# An antibody Fv against a Burkholderiales phage tail protein

A lysine on a loop of the target, a phage tail protein from Burkholderiales, met a cluster of acidic side chains from both chains of the starting antibody Fv. Other lysines flanked it, and a strand surface lay alongside. Every structure and binding outcome described here was predicted by computer, not measured.

Target: MANLYGKKAKAPAFMPVDGCGIQIVDSITLAVNPTAADVINFRLPAGIYLGNLKIRSDDLDTNVTPTIVFSVGYRPADSTSSLSPSAAYFAAAGQTTAQGGGTLDCSFEPIKFEEDVYITVTVATASATFAAGDVFMIANGAAEGPK

Starting binder: VH: EVKLHQSGAELVNPGASVKISCKAPGYNIEFSYMEWVKQRPGHGLEWIGEILAYLGYLNYNEKFKDKATFTADTSSNTAYMQLSSLTSDDSAVYYCAKNSGEYWGQGTTVTVSS VL: DIELTQSPSSMYASLGERVTITCKASQDIKKYLNWFQQKPGKSPKTLIYHADVLMDGVPSRFSGSGSGQDYSLIISSLEFEDMGIYYCLQDYSYPDTFGGGTKLELK

Modelled complex:
């Protein structure tokens, strides 16, 4: 299992849109085929009441019978945290978004983390014919701060 | 191969403006941060700011807020930085970079004649 | 603004030597530190992101370590092509800031 990280999750690069509160945007370019159990980690700061989450991906598998699938969840950023990770909280395993490319709109009850977490994209099956491309997270919510 | 291609060197007069382009064949610039960096001897490297075209998002280092203007043309997959009211202090090499250096442009040398 | 202090500012090393370059941040930057190399007359090339993750295509002799305020770039066995200037960059807090650089020369 390898951990990969989004390149811009350090600070939300956002301009508040009317009525939306906060957007957090991060991405990574995958240059090599991820292997099963590899995790892409996108940082989400504590104190955001997360209401919407999207994972956009380029087509990462150009095989006529593509195989790349993933789940979307979370884990604590602090390895000593008592918060239990949940690899499929935002989307169950088997998501085919990277087969042909597209945007996954995750379905979940709104949630606020009291500590920094990573939004995780966990690869269950690698690409059959890998093509390099971007994986992109958009998180929307209200910034309330921890407490 | 994905690379960032910047426009060529510029020799300009004081008080003029220059517009540097950064083209990204092979990926869509709309969904990545395009960042700009200034490099000159004695002053190190300085982050000028960034643009994310997908959101219409611009973030400038306060030091460069009145100097630099970022735009992007997603139809040509090209980002731009315009530097205005040029002085000798603006003579430098300017780089574009994707996502904090995932890829770097080759640099554009701007020389402001005295 | 977060200050990054690199050490040493320059150094000489022999082929095959283990080289360590350090970068100290003025506050905890949560491993949001990148290392890049710049050879004379060339554009920068990022080697390490997120303190310890190797960019694709970068030789495995390069590694990064650190957390909090203290970070290191390590070259396990120096090669001739490794000559150049090494910089750290933090992208934890705006504005992004760079270390002063470490010039690495062959002895």
């Amino acid at each position: 299992m390898a951990n990969l990280y989004g390149k811009k999750a350090k600070a939300p690069a956002f301009m508040p849109v009317d009525g939306c509160g906060i957007q957090i945007v991060d991405s990574i370019t995958l240059a090599v085929n991820p292997t099963a159990a590899d995790v892409i980690n996108f940082r989400l700061p504590a104190g955001i009441y997360l209401g919407n989450l999207k994972i956009r991906s380029d087509d990462l598998d150009t095989n006529v019978t593509p195989t790349i699938v993933f789940s979307v969840g979370y884990r604590p950023a602090d390895s000593t945290s008592s918060l239990s990770p949940s690899a499929a909280y935002f989307a169950a395993a088997g998501q085919t978004t990277a087969q042909g490319g597209g945007t996954l709109d995750c379905s979940f009850e709104p949630i606020k983390f009291e500590e920094d977490v990573y939004i995780t994209v966990t690869v269950a099956t690698a690409s059959a014919t890998f093509a390099a491309g971007d994986v992109f997270m958009i998180a929307n919510g209200a910034a309330e701060g921890p407490k | 191969e994905v690379k960032l291609h910047q426009s060529g060197a510029e020799l300009v007069n004081p008080g003029a403006s220059v517009k540097i382009s950064c083209k990204a064949p092979g990926y869509n610039i709309e969904f990545s941060y395009m960042e700009w960096v200034k490099q000159r001897p004695g002053h190190g490297l300085e982050w000028i700011g960034e643009i994310l075209a997908y959101l219409g998002y611009l973030n400038y280092n306060e030091k460069f807020k009145d100097k630099a203007t970022f735009t992007a043309d997603t139809s040509s997959n090209t980002a731009y930085m315009q530097l205005s009211s040029l002085t000798s202090d603006d003579s430098a090499v300017y780089y574009c970079a994707k996502n904090s250096g995932e890829y770097w442009g080759q640099g554009t040398t701007v020389t402001v004649s005295s | 603004d977060i200050e990054l202090t690199q050490s040493p500012s320059s150094m000489y090393a022999s082929l095959g030597e283990r080289v360590t370059i350090t970068c100290k941040a003025s506050q905890d930057i949560k491993k949001y530190l990148n290392w890049f190399q710049q050879k004379p007359g060339k554009s920068p090339k990022t080697l390490i992101y997120h303190a310890d993750v190797l960019m694709d295509g970068v030789p495995s002799r390069f590694s990064g370590s650190g957390s909090g305020q203290d970070y290191s770039l390590i070259i396990s066995s120096l090669e001739f092509e490794d000559m150049g200037i090494y910089y750290c960059l933090q992208d934890y807090s705006y504005p992004d800031t760079f270390g002063g650089g470490t010039k690495l020369e062959l002895k």

Numbering runs sequentially along each chain, not by an antibody scheme. Binder residues are marked VH or VL. Each mutant was built on, and compared with, the best design so far, called the incumbent.

## The first CDR loops

The first mutation was VH F31W, at a CDR-H1 phenylalanine that rested against the target's Arg56 and Phe136. Our model estimated that binding was essentially unchanged, and the incumbent stayed. Tryptophan touched the same residues, so the spot seemed to have room for a larger ring without rewarding it.

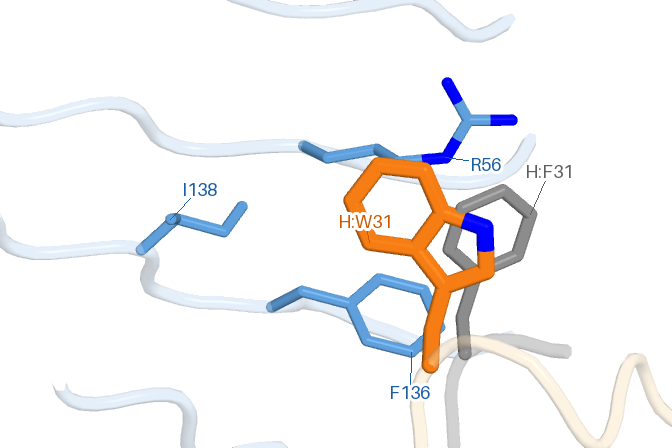
VH F31W beside target Arg56, Phe136 and Ile138, with the old side chain gray, the new one orange and target residues blue. The close-ups each come from a single predicted structure, whose polar contacts are dashed; a bond that most other predictions lack is treated as absent in the text.

VH S32T came paired with VL Y32R. The serine had grazed target Ser27 and Asp134, while the tyrosine lay against Ala9 and Arg43. With these mutations, the binder was predicted to bind far less readily, and both were dropped. No reliable complex emerged. An arginine facing target Arg43 may have been repelled, though the threonine could also have contributed.

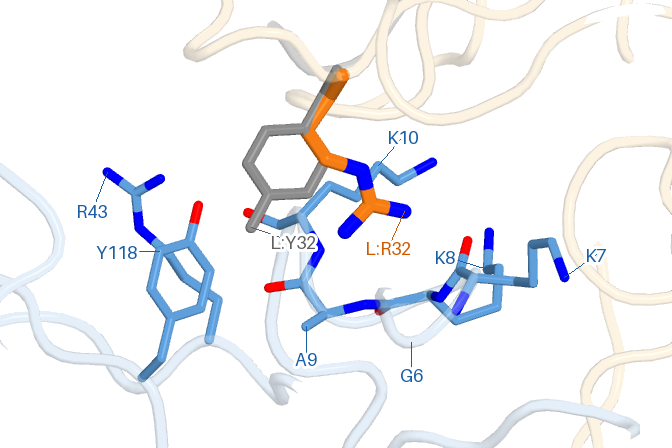
VL Y32R, overlaid on the earlier pose, near target Lys8, Ala9 and Arg43.

## VH Asn99 and the heavy-chain aromatics

The next mutant combined VH Y54F and VH N99D. The tyrosine, in CDR-H2, had contacted target Ile138. The asparagine, in CDR-H3, had nestled against Lys7 and Lys8 and hydrogen-bonded to Ser27. Taken as a pair, the mutations appeared strongly unfavorable for predicted binding and were discarded. The model could not place the binder with confidence. Aspartate cannot donate hydrogen bonds as an amide does, which may have mattered, but the tyrosine's hydroxyl had also gone.

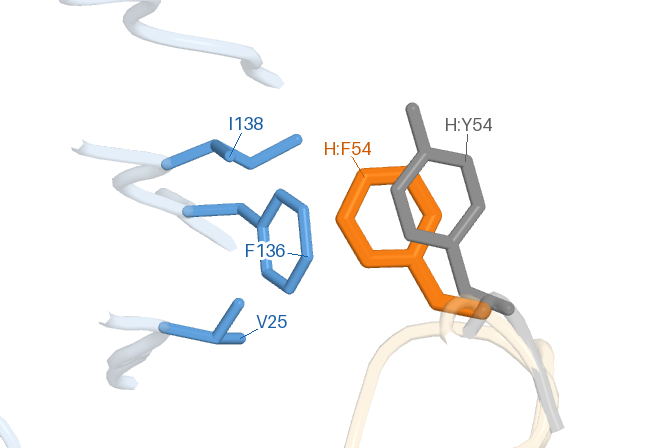
VH Y54F, overlaid on the earlier pose, near target Val25, Phe136 and Ile138.

VH N99D was then joined by VH S100A, replacing both that asparagine and a serine hydrogen-bonded to target Lys8. For this combination, computed binding worsened sharply, so the incumbent remained. Again the pose was uncertain. Suspicion fell on the shared aspartate, although it was never tested alone. Nearby lysines were evidently no guarantee that an acid would fit.

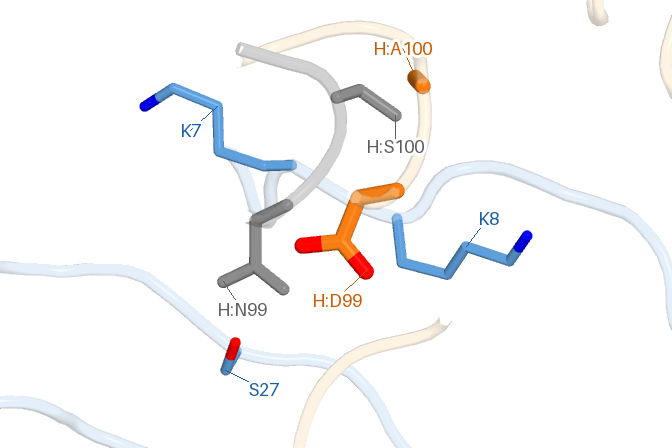
VH N99D and VH S100A with target Lys7, Lys8 and Ser27.

VH F31I and VH N99M together replaced the ring on target Arg56 and Phe136 and the amide at Ser27. Adopting them would, by prediction, have meant a large loss of binding, and neither was kept. There was no dependable structure to inspect. Methionine lacks the amide's hydrogen bonding and isoleucine lacks a flat face, so either could have been responsible.

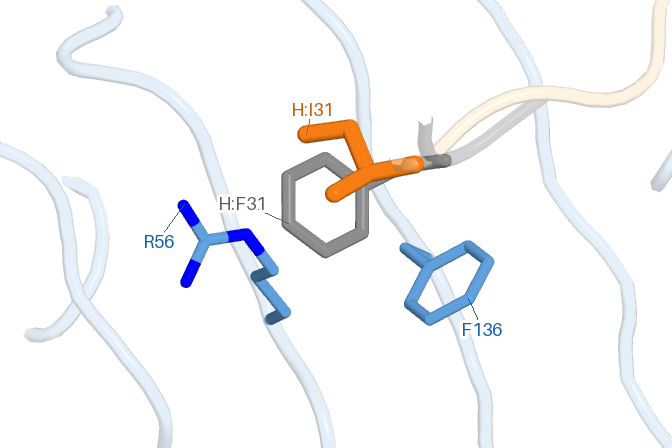
VH F31I, overlaid on the earlier pose, beside target Arg56 and Phe136.

## Around the second CDR loops

VH Y57D and VL Y49D each exchanged a tyrosine for aspartate. The VH ring had no consistent target contact. The VL ring, a framework residue, lay on target Tyr5 and Lys7 and hydrogen-bonded to the Tyr5 backbone. Our model put binding at about the same level, leaving the incumbent in place. VH Asp57 stayed clear of the target, and VL Asp49 only brushed Tyr5. New contacts elsewhere, including a hydrogen bond from VH Ser32 to target Asp134, may have offset the losses.

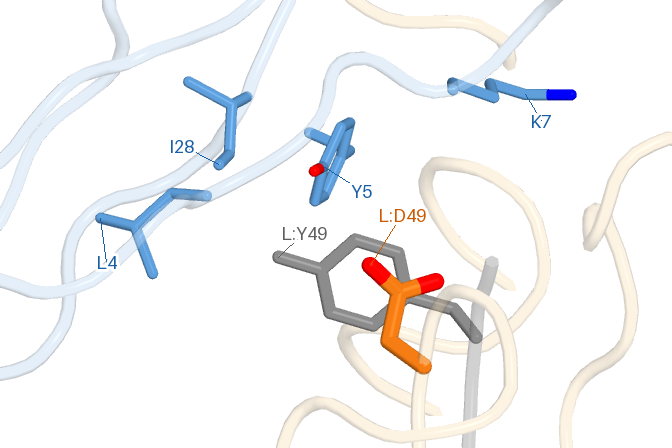
VL Y49D near target Leu4, Tyr5 and Lys7.

Next came VH S32H, at the serine skimming target Ser27 and Asp134, with VL D56V, at an aspartate resting on target Ala31. So modified, the binder was expected to bind less readily and was set aside. The histidine hydrogen-bonded to Ser27 and Asp134 and reached Phe136, while the valine scarcely met Ala31. However, VH Lys98 lost its salt bridge to Asp134, and VH Asn99 lost its bond to Ser27. The histidine may simply have taken partners from its neighbors.

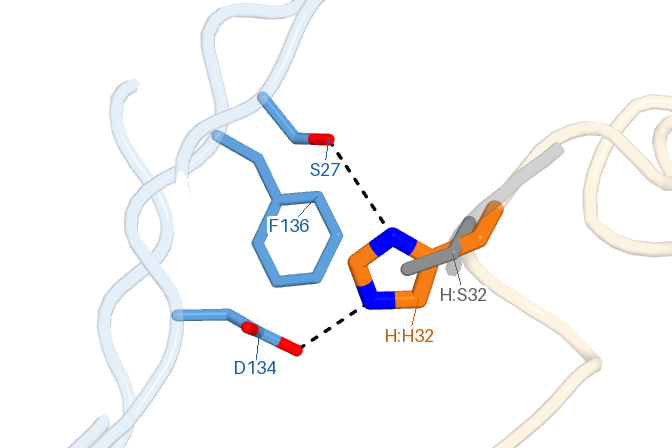
VH S32H with target Ser27, Asp134 and Phe136.

VH Y54D replaced the ring that touched target Ile138. Taken on its own, it appeared to disfavor binding heavily in the prediction, and it was rejected. No convincing pose was found. Target Ile138 and Phe136 form a nonpolar surface, where a short, charged side chain probably gave up packing and found nothing to pair with.

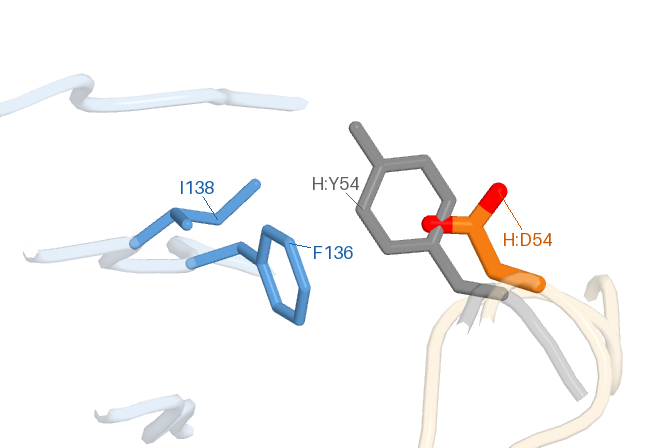
VH Y54D, overlaid on the earlier pose, near target Phe136 and Ile138.

## The rims at CDR-H2 and CDR-L3

VH Y57R, at the tyrosine with no steady partner, was combined with VL Y94N, at a tyrosine leaning on target Lys10. Here predicted binding improved, and the mutant became the incumbent. The asparagine stayed against Lys10 and added a hydrogen bond, while the arginine lightly touched target Gln23 and Val25. An amide oxygen suits a lysine's charged tip, but the mutations' separate shares could not be determined.

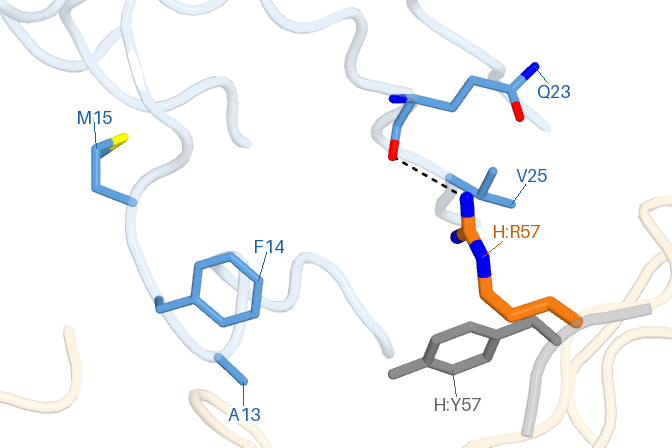
VH Y57R near target Met15, Gln23 and Val25.

The following mutant carried VH L55Y and VH S100R. In the incumbent, the leucine made glancing contact with target Gln23, Val25 and Ile138, and the serine hydrogen-bonded to Lys8. Taking on this pair would have cost much of the computed binding, so it went no further. The binder had no well-defined placement. A long positive side chain beside target Lys7 and Lys8 was a plausible cause, as was crowding by the tyrosine.

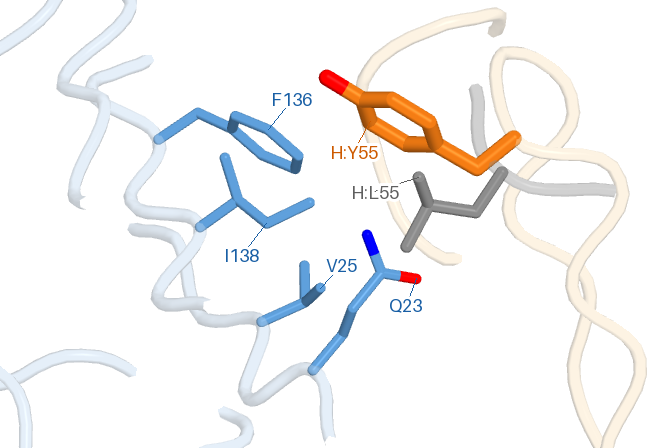
VH L55Y, overlaid on the earlier pose, near target Gln23, Val25, Phe136 and Ile138.

VL Y92H altered a tyrosine that only skirted target Ala9, Lys10 and Ala11. Our model estimated that it diminished binding, and the tyrosine was retained. The pose shifted, leaving the histidine just within reach of target Arg43. VH Phe31 came off Phe136, and VH Asn99 came off Lys7. The tyrosine's slight contacts did not explain so wide an effect.

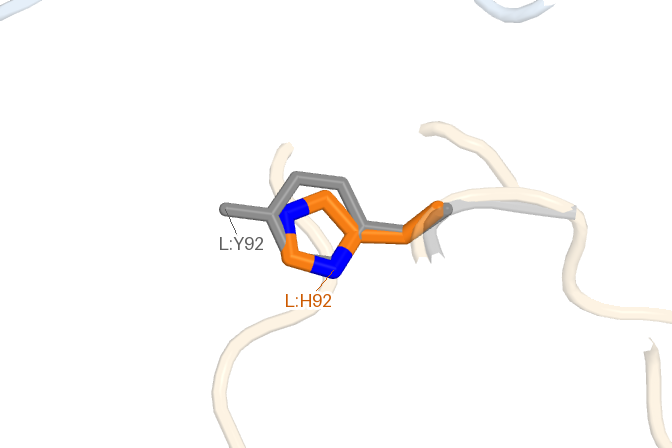
VL Y92H, with the old binder overlaid on the new pose and no target residue close enough to draw.

## The charged center

VH E102M replaced a well-connected CDR-H3 glutamate. It had formed a salt bridge with target Lys7, packed against Lys7, Ile28 and Thr29, and hydrogen-bonded to Thr29, but it also sat near the like charge of Asp134. With methionine there, the binder was predicted to bind more readily, making this the new incumbent. The methionine simply lay against Lys7. VH Asn99 now hydrogen-bonded to Thr29, VH Tyr103 packed on it, and VH Tyr27 reached target Ala132. Relief of repulsion, together with these contacts, probably outweighed the lost salt bridge.

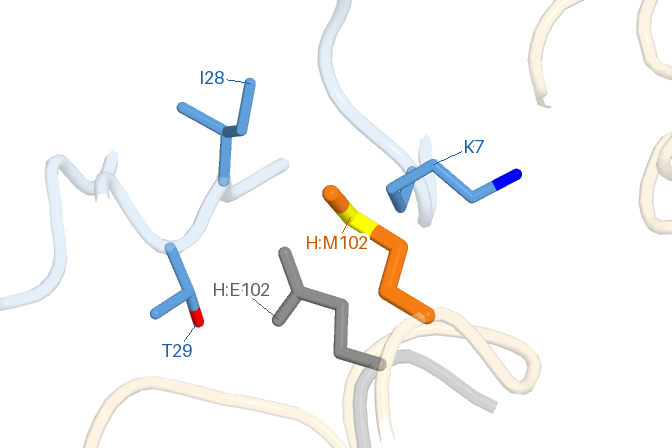
VH E102M with target Lys7, Ile28 and Thr29.

VH E50Y replaced a glutamate salt-bridged to target Lys8. By itself, the mutation appeared to disfavor binding in the model and was not carried forward. The tyrosine packed against Lys8, and VH Tyr54 gained contact with Ile138. That packing apparently could not substitute for pairing with the lysine's charge.

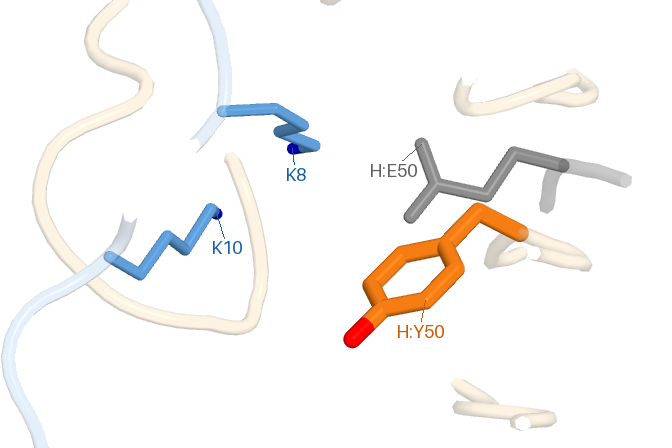
VH E50Y beside target Lys8 and Lys10.

VH E35D shortened another acid paired with target Lys8, while VL Y32D replaced the ring on target Ala9 and Arg43. The computed consequence was improved binding, and this mutant took over as incumbent. VH Asp35 preserved the salt bridge, and VL Asp32 formed a new one with Arg43. VH Ser100 lost its hydrogen bond to Lys8, but VH Asn99 gained bonds to the backbone of target Ser27 and Thr29 and packed on Ile28. Charge pairing at Arg43 fitted the earlier result with VL Y32R, though neither mutant isolated that position.

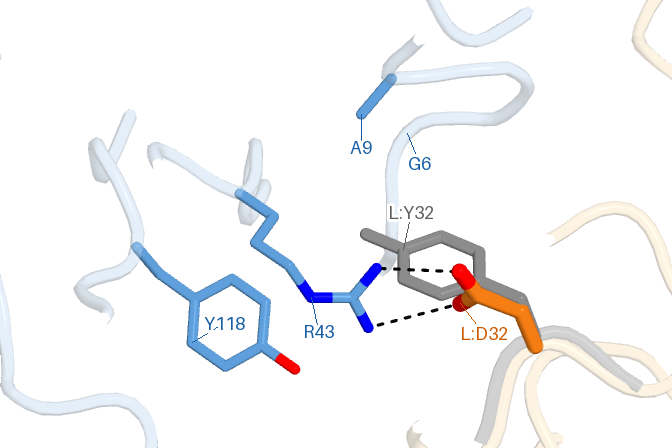
VL Y32D near target Ala9, Arg43 and Tyr118.

VH D35E restored glutamate in place of the aspartate bridged to target Lys8, and VH S100D replaced a serine now resting against Lys7 and Lys8. Accepting both would have brought a predicted loss of binding, so the incumbent stood. VH Asp100 formed a salt bridge with Lys8, but VH Glu35 merely packed there. VH Asn99 also lost its hold on Ile28 and the Ser27 backbone. The added acid may have displaced an existing partner of Lys8 while disturbing the loop.

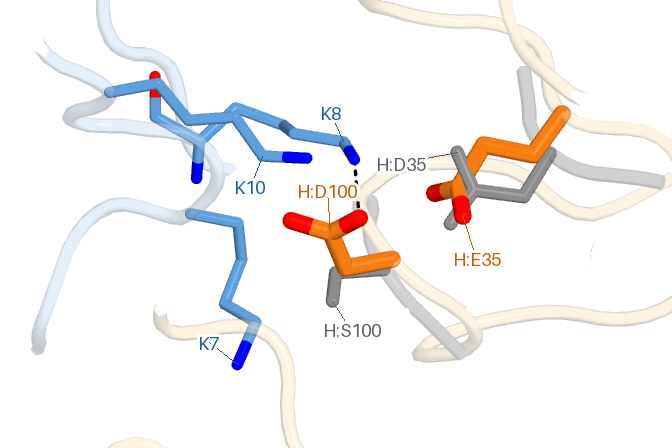
VH S100D and VH D35E with target Lys7, Lys8 and Lys10.

## The interface as a whole

The best design carried VH E35D, Y57R and E102M with VL Y32D and Y94N. It was predicted to bind far better than the starting Fv, with a confidently modelled interface.

Final binder: VH: EVKLHQSGAELVNPGASVKISCKAPGYNIEFSYMDWVKQRPGHGLEWIGEILAYLGRLNYNEKFKDKATFTADTSSNTAYMQLSSLTSDDSAVYYCAKNSGMYWGQGTTVTVSS VL: DIELTQSPSSMYASLGERVTITCKASQDIKKDLNWFQQKPGKSPKTLIYHADVLMDGVPSRFSGSGSGQDYSLIISSLEFEDMGIYYCLQDYSNPDTFGGGTKLELK

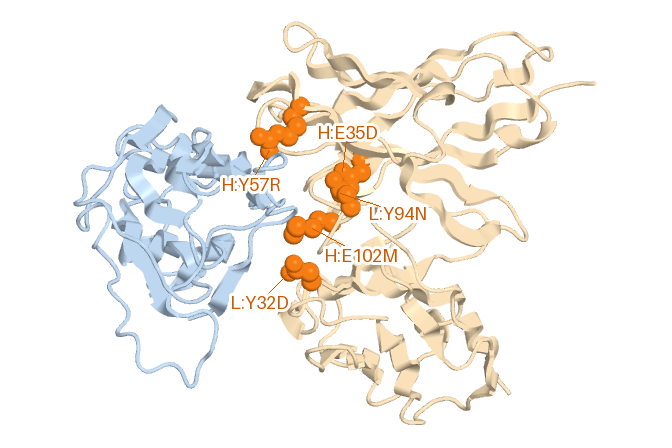
The final complex, with the target pale blue, the binder pale orange and side chains that differ from the start as orange spheres.

The predictions favored well-placed acids facing the target's basic residues. VH Asp35, VH Glu50 and VL Asp96 paired with Lys8, the last two also reaching Lys10, where VL Asn94 added a hydrogen bond. VL Asp91 met Lys7, and VL Asp32 met Arg43.

Along the target's Ser27 to Thr29 strand, the favored design kept an amide at VH 99 and a small serine at both VH 32 and VH 100, although replacements there were only tested in pairs. Near target Asp134, it kept VH Lys98 as a salt-bridge partner and preferred methionine to glutamate at VH 102. Target Phe136 and Val25 were covered by nonpolar side chains, including the rings of VH Phe31, Tyr33 and Tyr54. VL Tyr92 was also worth keeping, despite its slight contact.

The predictions argued against an acid at VH 54 and against trading the VH Glu50 salt bridge for packing. More tentatively, they discouraged arginine facing the basic patch, acids at VH 99 or VH 100, and new contacts made at a neighbor's expense.